The binder covered a largely helical surface of a bacterial HPr domain-containing protein, where lysines and arginines lay among leucines and alanines, with adjoining loops at the edges. The binder was an antibody Fv. All structures and binding effects described here were computed, and none was tested by experiment.

Target sequence: MTRPARPRARGVVRQTLVIQNVSGLHARAAAKLVQLCEKYKSSIKLIRGRSSANAKSIMGVMMLEAARGARLTVVARGADASPCVRAIARLIDGKFGEAK

Starting Fv: VH: EVQLVESGGGLVQPGGSLRLSCAASGFTIKNYFMNWVRQAPGKGLEWVGEISSYRTSYTTHYAESVKGRFTISRDDSKNSLYLQMNSLKTEDTAVYYCARDYVEFESPTKGHIVMDPWGQGTTVTVSS VL: DIVMTQTPLSLSVTPGQPASISCKSSQSILLAFGNYSLNWVLQKPGQSPQRLIYEASNRYSGVPDRFSGSGSGTDFTLKISRVEAEDVGVYYCMQLYDLPTFGQGTKLEIK

Here is the predicted structure of the unmutated complex.
């Protein structure tokens, strides 16, 4: 029936991404990331070095101060973790829609 | 004036190989996920595979029907995407499209994944 | 893989009449806040696919308002309130929740 085609064995998806845009994870980019993440039911943590943030918290994300070239590890947990991480990768690789 | 143009299609015998190219203009592919999608004669669209633009990983994924036989690659310096097709079968006969996918924001609060643009297609015929 | 099933596979419609196309996903493509990762594309004769609808019900810029989409659970519908000659082509539902998959397509023709 509708139960469940999805694999849930681990429930955790982890991906390291590199900030590509010149301005880095500034206010506009952070807002786009937060708004995209809020579309997903998964809990999502962003890790930069020794710092971490809830990806659904604008203040937390901005306090990471992730500049261009920063390695950002995305850890998502939940039934939609895989789609979630795929969307985040597209946003970051696409430089948050910024020309540079 | 974002554009994708495929090339390299042709006639090939079963078991043969062919390499398709996709040239982008109006945007730089290095920052985008890129896809191949095919359409058999008189049939619907079938996703073939993707390659990430995340330069440290360049992760690929493939449809089961082509896994092990097709390889997607890219050359960001030439702004081009490639599809290497080996061990071709008659069921691989199709028009092959490349397509970009990315997150688009229609408004500050509405981001969604899109597959756009699509190329015009290049025809591959696998026949004895 | 998430299988997308379209019905009908072809429609023949008198100009000015409505058309309705159904699409069903084999598993949930639901995002948070009632958003579905379901797209509709149109392939006009001799052309590559073009985008119509995202997240089940949102028209892309330039898409006429006679096109509307809806969905609930795993069932999705594209409606054309009044079919015009330029609407001829093959309509595909496509999910972008996970690795992309397409419905079989619905060919729309004018009687």
């Amino acid at each position: 029936m509708t139960r469940p085609a999805r694999p849930r064995a681990r429930g955790v998806v982890r991906q390291t991404l590199v900030i590509q845009n010149v301005s880095g994870l500034h206010a506009r980019a952070a807002a786009k990331l937060v708004q995209l993440c809020e579309k997903y039911k998964s809990s999502i943590k962003l890790i930069r070095g020794r710092s971490s943030a809830n990806a659904k918290s604008i203040m937390g994300v901005m306090m990471l101060e992730a500049a261009r070239g920063a390695r950002l590890t995305v850890v998502a947990r939940g039934a939609d973790a895989s789609p979630c991480v795929r969307a985040i990768a597209r946003l970051i690789d696409g430089k948050f829609g910024e020309a540079k | 004036e974002v554009q994708l143009v495929e090339s390299g299609g042709g006639l090939v015998q079963p078991g043969g190989s062919l390499r398709l190219s996709c040239a982008a203009s109006g945007f730089t592919i290095k920052n985008y996920f890129m896809n191949w999608v095919r359409q058999a004669p008189g049939k619907g669209l079938e996703w073939v595979g993707e390659i990430s633009s995340y330069r440290t990983s360049y992760t690929t994924h493939y449809a089961e029907s082509v896994k092990g036989r097709f390889t997607i690659s890219r050359d960001d310096s030439k702004n081009s995407l490639y599809l290497q097709m080996n061990s071709l079968k008659t069921e691989d006969t199709a028009v092959y499209y490349c397509a970009r996918d990315y997150v688009e924001f229609e408004s500050p609060t509405k981001g969604h994944i899109v597959m756009d643009p699509w190329g015009q297609g290049t025809t591959v015929t696998v026949s004895s | 893989d998430i299988v997308m099933t379209q019905t009908p596979l072809s429609l023949s419609v008198t100009p000015g009449q409505p058309a309705s196309i159904s699409c069903k996903s084999s598993q949930s493509i639901l995002l948070a806040f009632g958003n579905y990762s379901l797209n509709w594309v149109l392939q006009k004769p001799g052309q590559s696919p073009q985008r119509l609808i995202y997240e089940a019900s949102n028209r892309y810029s330039g898409v006429p308002d006679r096109f509307s989409g809806s969905g609930s659970g795993t069932d999705f519908t594209l409606k054309i309130s009044r079919v015009e000659a330029e609407d001829v082509g093959v309509y595909y539902c496509m999910q972008l929740y996970d690795l992309p998959t397409f419905g079989q397509g619905t060919k729309l023709e004018i009687k």

Numbering is sequential along each chain and follows no antibody scheme. Binder residues are marked heavy or light, and unmarked residues belong to the target.

In the starting model, heavy E50 formed salt bridges with R86 and R90, heavy D101 with R90, light D98 with R86, and light E55 with K39. Heavy F33, V103, F105 and I113 supplied packing against the helices, while the light CDR1 loop lay along E38, K39 and Y40. Each step was compared with the parent sequence, meaning the best design up to that point.

## Step 1: heavy Y54G/G111I

Heavy Y54 in CDR2 only grazed Q20, and heavy G111 in CDR3 made a backbone hydrogen bond to K39. In the predictions, the Y54G/G111I variant seemed to bind far less strongly than the parent sequence and was set aside. It gave no reliable pose. One replacement added backbone freedom and the other restricted it, so either could have reshaped its loop.

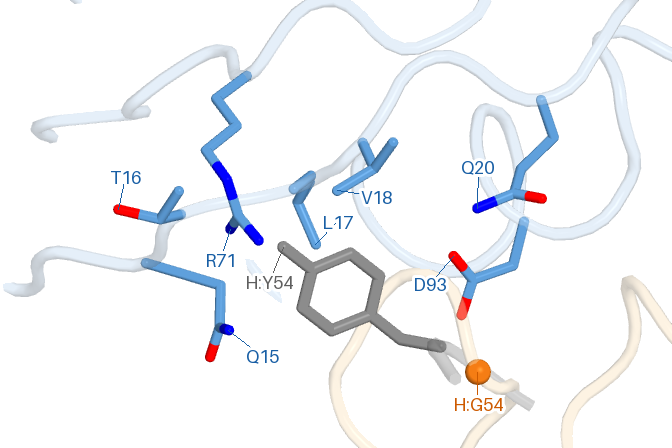
Heavy Y54G laid onto the parent pose near Q20 and D93, with the old side chain gray, the new one orange and target residues blue. The close-ups each come from a single predicted structure, whose polar contacts are dashed; the description keeps to bonds found in a majority of the models.

## Step 2: light L30I

Light L30 in CDR1 made marginal contact with K41. With L30I, affinity was expected to decrease, and leucine was retained. The variant could not be placed on the target with confidence. Moving the side-chain branch closer to the backbone may have disturbed the loop, but the contacts did not explain the result.

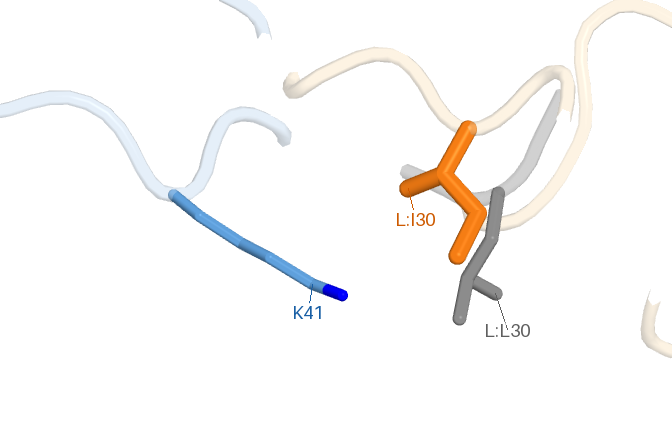
Light L30I laid onto the parent pose beside K41.

## Step 3: light F33D

Light F33 in CDR1 rested against E38. The computed verdict on F33D was an improved binder, and it became the parent sequence. The aspartate packed against K39 and formed a salt bridge with it. Light A32 gained contact with K41, while light L31 lost its packing with Y40 and heavy N31 lost its contacts with G94 and K95. A second carboxylate at K39, alongside light E55, probably outweighed these losses.

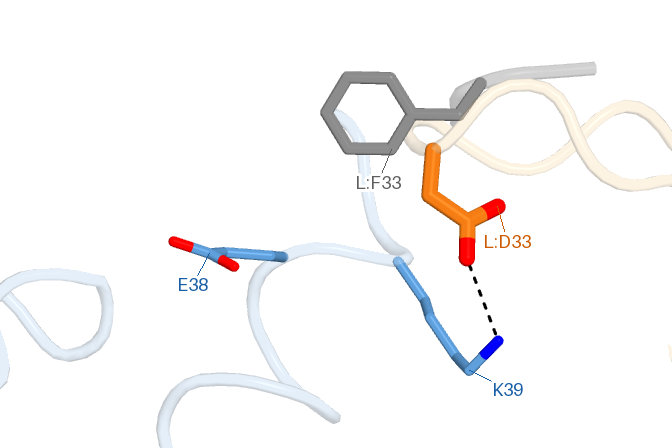
Light F33D with E38 and K39.

## Step 4: heavy F105Q/light A32E

Heavy F105 in CDR3 lay against K32 and L91. Light A32 in CDR1 shared a backbone-to-backbone hydrogen bond with K39 and fitted against K39, Y40 and K41. Relative to the parent sequence, the paired replacement was predicted to strongly disfavor complex formation and was dropped. No dependable complex emerged. Glutamine may have weakened nonpolar packing, or glutamate may have been too large for the alanine site despite the nearby lysines.

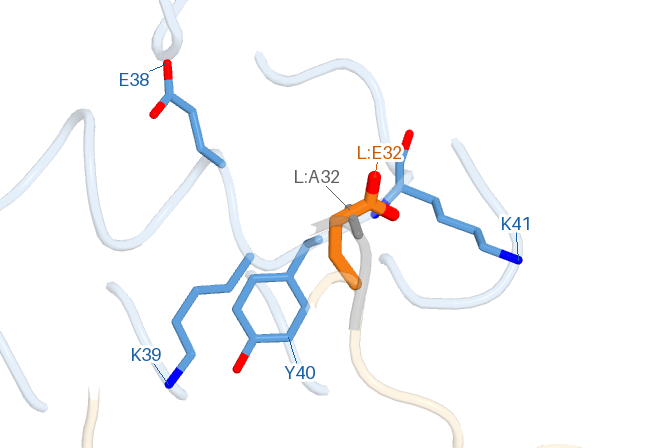
Light A32E with E38, K39, Y40 and K41.

## Step 5: heavy T56W

Heavy T56 in CDR2 lay just within reach of T2, L17, A89 and D93. Modeled against the target, T56W showed a large loss in affinity, so threonine stayed. The binding geometry was uncertain. One possibility was that the bulky indole could not fit between the loop and the target.

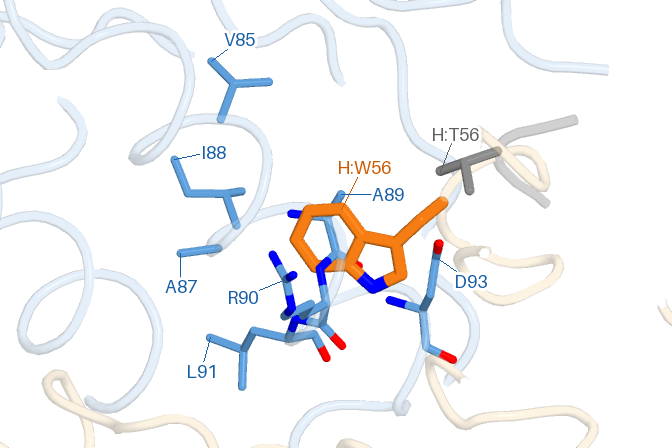
Heavy T56W laid onto the parent pose near A89, R90 and D93.

## Step 6: light L31A

Light L31 in CDR1 now only brushed K39 and Y40. As a variant of the parent sequence, L31A was a much weaker predicted binder and was not kept. No pose could be assigned reliably. Such faint contacts hardly accounted for the loss, suggesting that leucine also supported the loop carrying light A32 and D33.

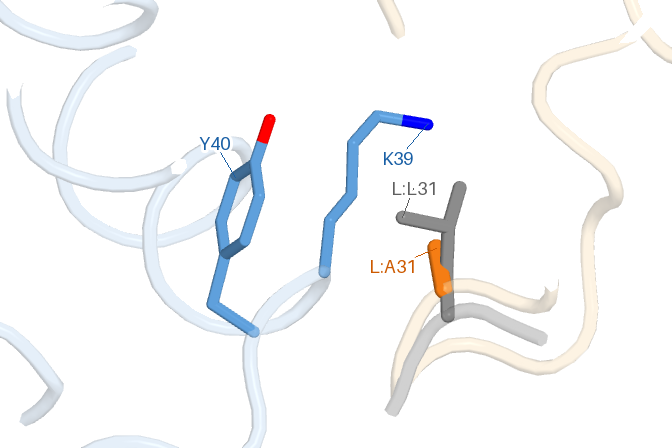
Light L31A with K39 and Y40.

## Step 7: heavy D101E/G111T

In CDR3, heavy D101 packed against R90 and formed a salt bridge with it, while the heavy G111 backbone hydrogen-bonded to Q35 and K39. The D101E/G111T variant appeared, by computation, to bind far less strongly than the parent sequence, which was retained. Its placement was unresolved. Glutamate preserved the charge but may have been too long for the R90 pairing. Alternatively, threonine, which is β-branched like the isoleucine of step 1, may have strained the backbone at heavy 111.

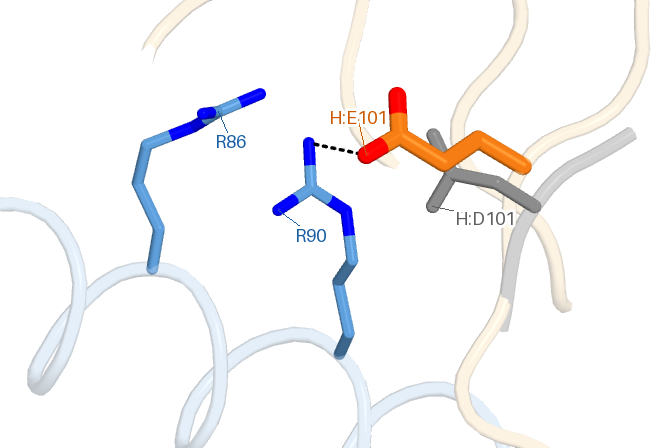
Heavy D101E with R86 and R90.

## Step 8: heavy F105I/G111M

Heavy F105 contacted K32 and L91, whereas heavy G111 engaged Q35 and K39 through its backbone. With F105I/G111M, affinity was expected to increase, and both replacements were carried forward.

Heavy I105 kept the K32 contact but no longer packed against L91. Heavy M111 preserved the hydrogen bond to K39 and lay against K32 and Q35. Packing also appeared between heavy T56 and L17, light L31 and Y40, and light Y97 and P83. The flexible, unbranched methionine plausibly covered helix surface that glycine could not reach, although neither replacement was tested alone.

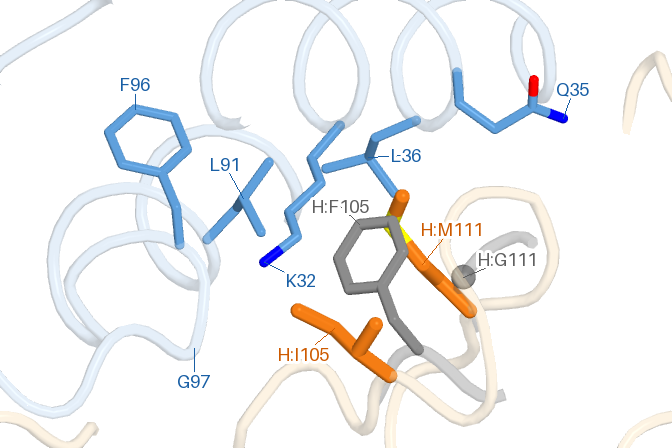
Heavy F105I/G111M with K32, Q35, L36 and L91.

## Step 9: light D33A

Light D33 held K39 through packing and a salt bridge. For D33A, the predicted verdict was a severely impaired binder, and aspartate remained. Alanine made only glancing contact with E38 and K39, and light D98 lost a backbone hydrogen bond to R86. Together with step 3, this suggested that the benefit of aspartate came from its charge pairing with K39 and not simply from removal of the aromatic ring.

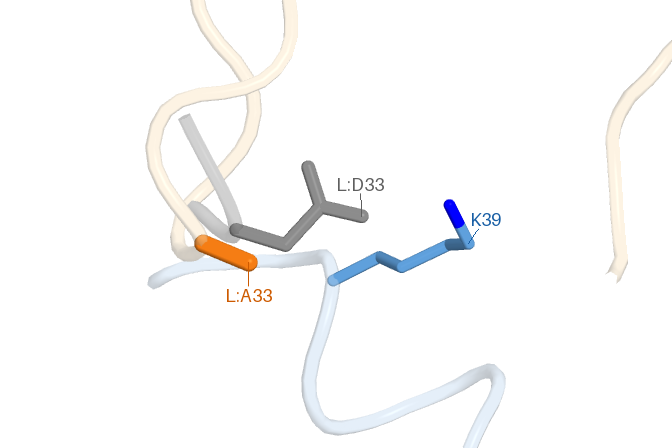
Light D33A beside K39.

## Step 10: heavy Y54G

Heavy Y54, still scarcely in contact with Q20, was this time replaced alone. Relative to the parent sequence, Y54G was predicted to strongly favor complex formation and was adopted. Glycine made no persistent target contact. Elsewhere, heavy N31 gained a hydrogen bond to the D93 backbone and heavy V103 gained packing with L36. Packing was lost between heavy D101 and R90, heavy I113 and A87, and light Y97 and P83.

The benefit was probably indirect, with a smaller, more flexible residue letting the heavy loops settle differently. The result also cast suspicion on heavy G111I in step 1, though the parent sequences differed.

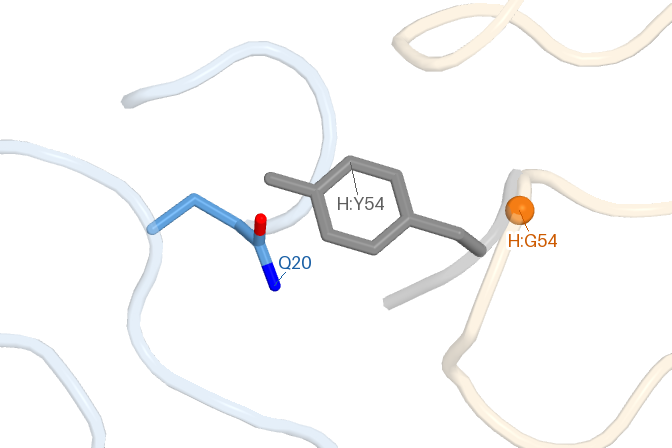
Heavy Y54G near Q20.

## Step 11: heavy M111D/light D98W

Heavy M111 now lay against K32 and L36 and maintained its backbone bond to K39. Light D98 in CDR3 touched P83 and formed a salt bridge with R86. Assessed against the target, this variant showed a large computed loss in affinity and was discarded.

Heavy D111 kept only the backbone bond. Light W98 covered S82, P83 and R86 without the salt bridge, and heavy N31 lost its bond to D93. The cost could have come from lost nonpolar packing at one site, lost charge pairing at the other, or both.

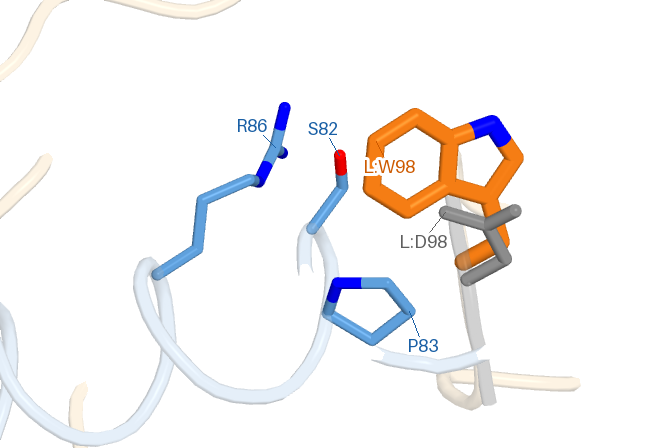
Light D98W with S82, P83 and R86.

## Step 12: heavy M111P/light A32S

Both original residues bonded to K39 through their backbones, with heavy M111 contacting K32 and L36, and light A32 contacting K39, Y40 and K41. As a variant of the parent sequence, the pair gave a weaker predicted binder and was not adopted.

Both hydrogen bonds survived, and serine reproduced the alanine contacts. Proline met Q35 and L36 but not K32. Heavy I105 gained L91 and F96, while heavy V103 lost packing with L91 and light D33 with K39. A stiffer heavy loop or a more polar light residue may have shifted the fit.

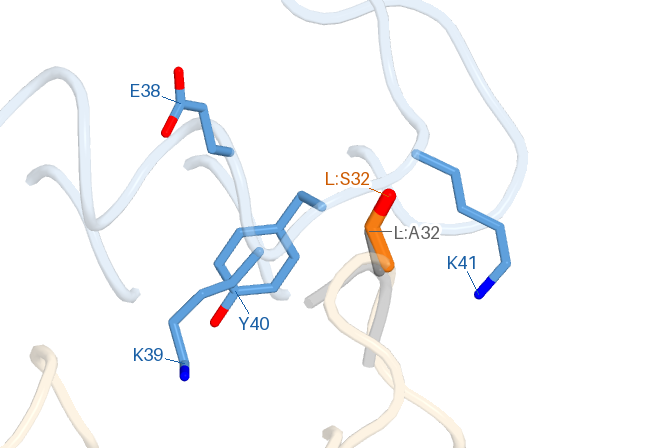
Light A32S with E38, K39, Y40 and K41.

## Step 13: heavy V103F

Heavy V103 in CDR3 sat among L36, R90 and L91. The modeled V103F variant seemed to bind less strongly than the parent sequence, so valine was kept. Phenylalanine still touched L36 and R90 but exchanged L91 for A87. The compact valine probably fitted this nonpolar patch better than a large ring.

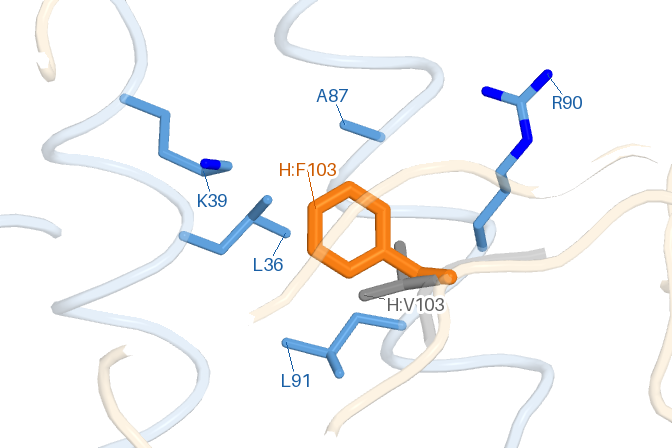
Heavy V103F with L36, A87, R90 and L91.

## Step 14: heavy T109S

Heavy T109 in CDR3 only skimmed Q35. With T109S, affinity was expected to stay about the same, and the parent sequence was left unchanged. Serine made equally slight contact with Q35, suggesting that the threonine methyl group contributed little.

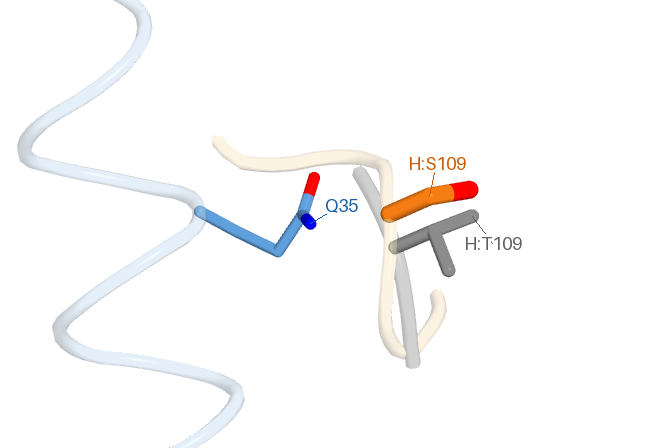
Heavy T109S beside Q35.

## Step 15: heavy S53E/light D33N

Heavy S53 in CDR2 contacted and hydrogen-bonded to D93, while light D33 was paired with K39. The computed verdict was a greatly impaired binder, and neither replacement was kept. No trustworthy pose was obtained. Glutamate would have brought a negative charge next to D93, and asparagine would have removed one from beside K39. Either could have explained the loss.

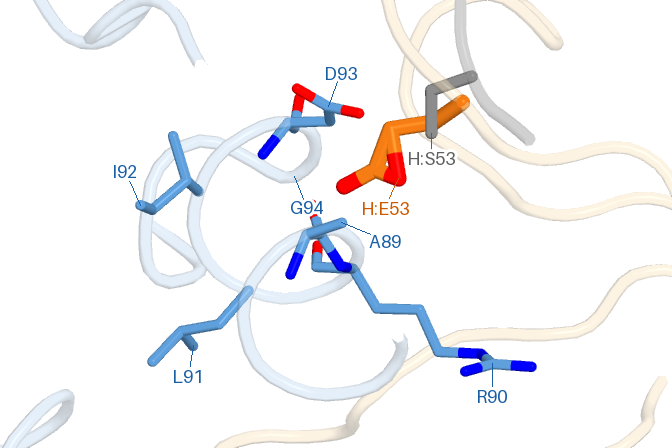
Heavy S53E laid onto the parent pose near A89, R90 and D93.

## Resulting design and interface preferences

The best design came from step 10 and combined heavy Y54G/F105I/G111M with light F33D. It was predicted to bind far better than the starting Fv, and its interface was modeled with confidence.

Final Fv: VH: EVQLVESGGGLVQPGGSLRLSCAASGFTIKNYFMNWVRQAPGKGLEWVGEISSGRTSYTTHYAESVKGRFTISRDDSKNSLYLQMNSLKTEDTAVYYCARDYVEIESPTKMHIVMDPWGQGTTVTVSS VL: DIVMTQTPLSLSVTPGQPASISCKSSQSILLADGNYSLNWVLQKPGQSPQRLIYEASNRYSGVPDRFSGSGSGTDFTLKISRVEAEDVGVYYCMQLYDLPTFGQGTKLEIK

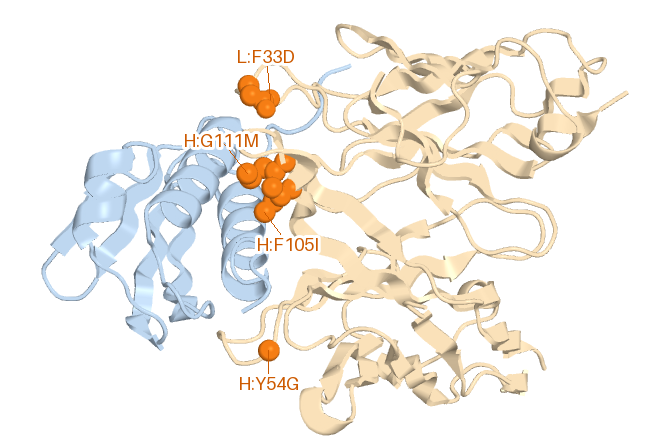
The whole final complex, with the target pale blue, the binder pale orange and side chains that differ from the start as orange spheres.

The predictions favored acidic side chains facing the target's basic residues: light D33 and E55 at K39, heavy E50 and light D98 at R86, and heavy E50 and D101 at R90. Of these, only light D33 was examined by single replacements. Nonpolar packing completed the interface, with heavy F33 and I113 against R90, a compact heavy V103 between L36 and L91, and the heavy I105/M111 pair at K32. Along the edges, the models favored leucines at light 30 and 31, alanine at light 32, a small hydrogen-bonding serine at heavy 53, and glycine at heavy 54.

The predictions argued against large aromatic residues at heavy 56 and 103 and against removing the charge at light 33. Less certainly, because the evidence came from paired replacements, they also disfavored losing the acid at light 98, placing one at heavy 53 beside D93, and putting β-branched, acidic or proline residues at heavy 111.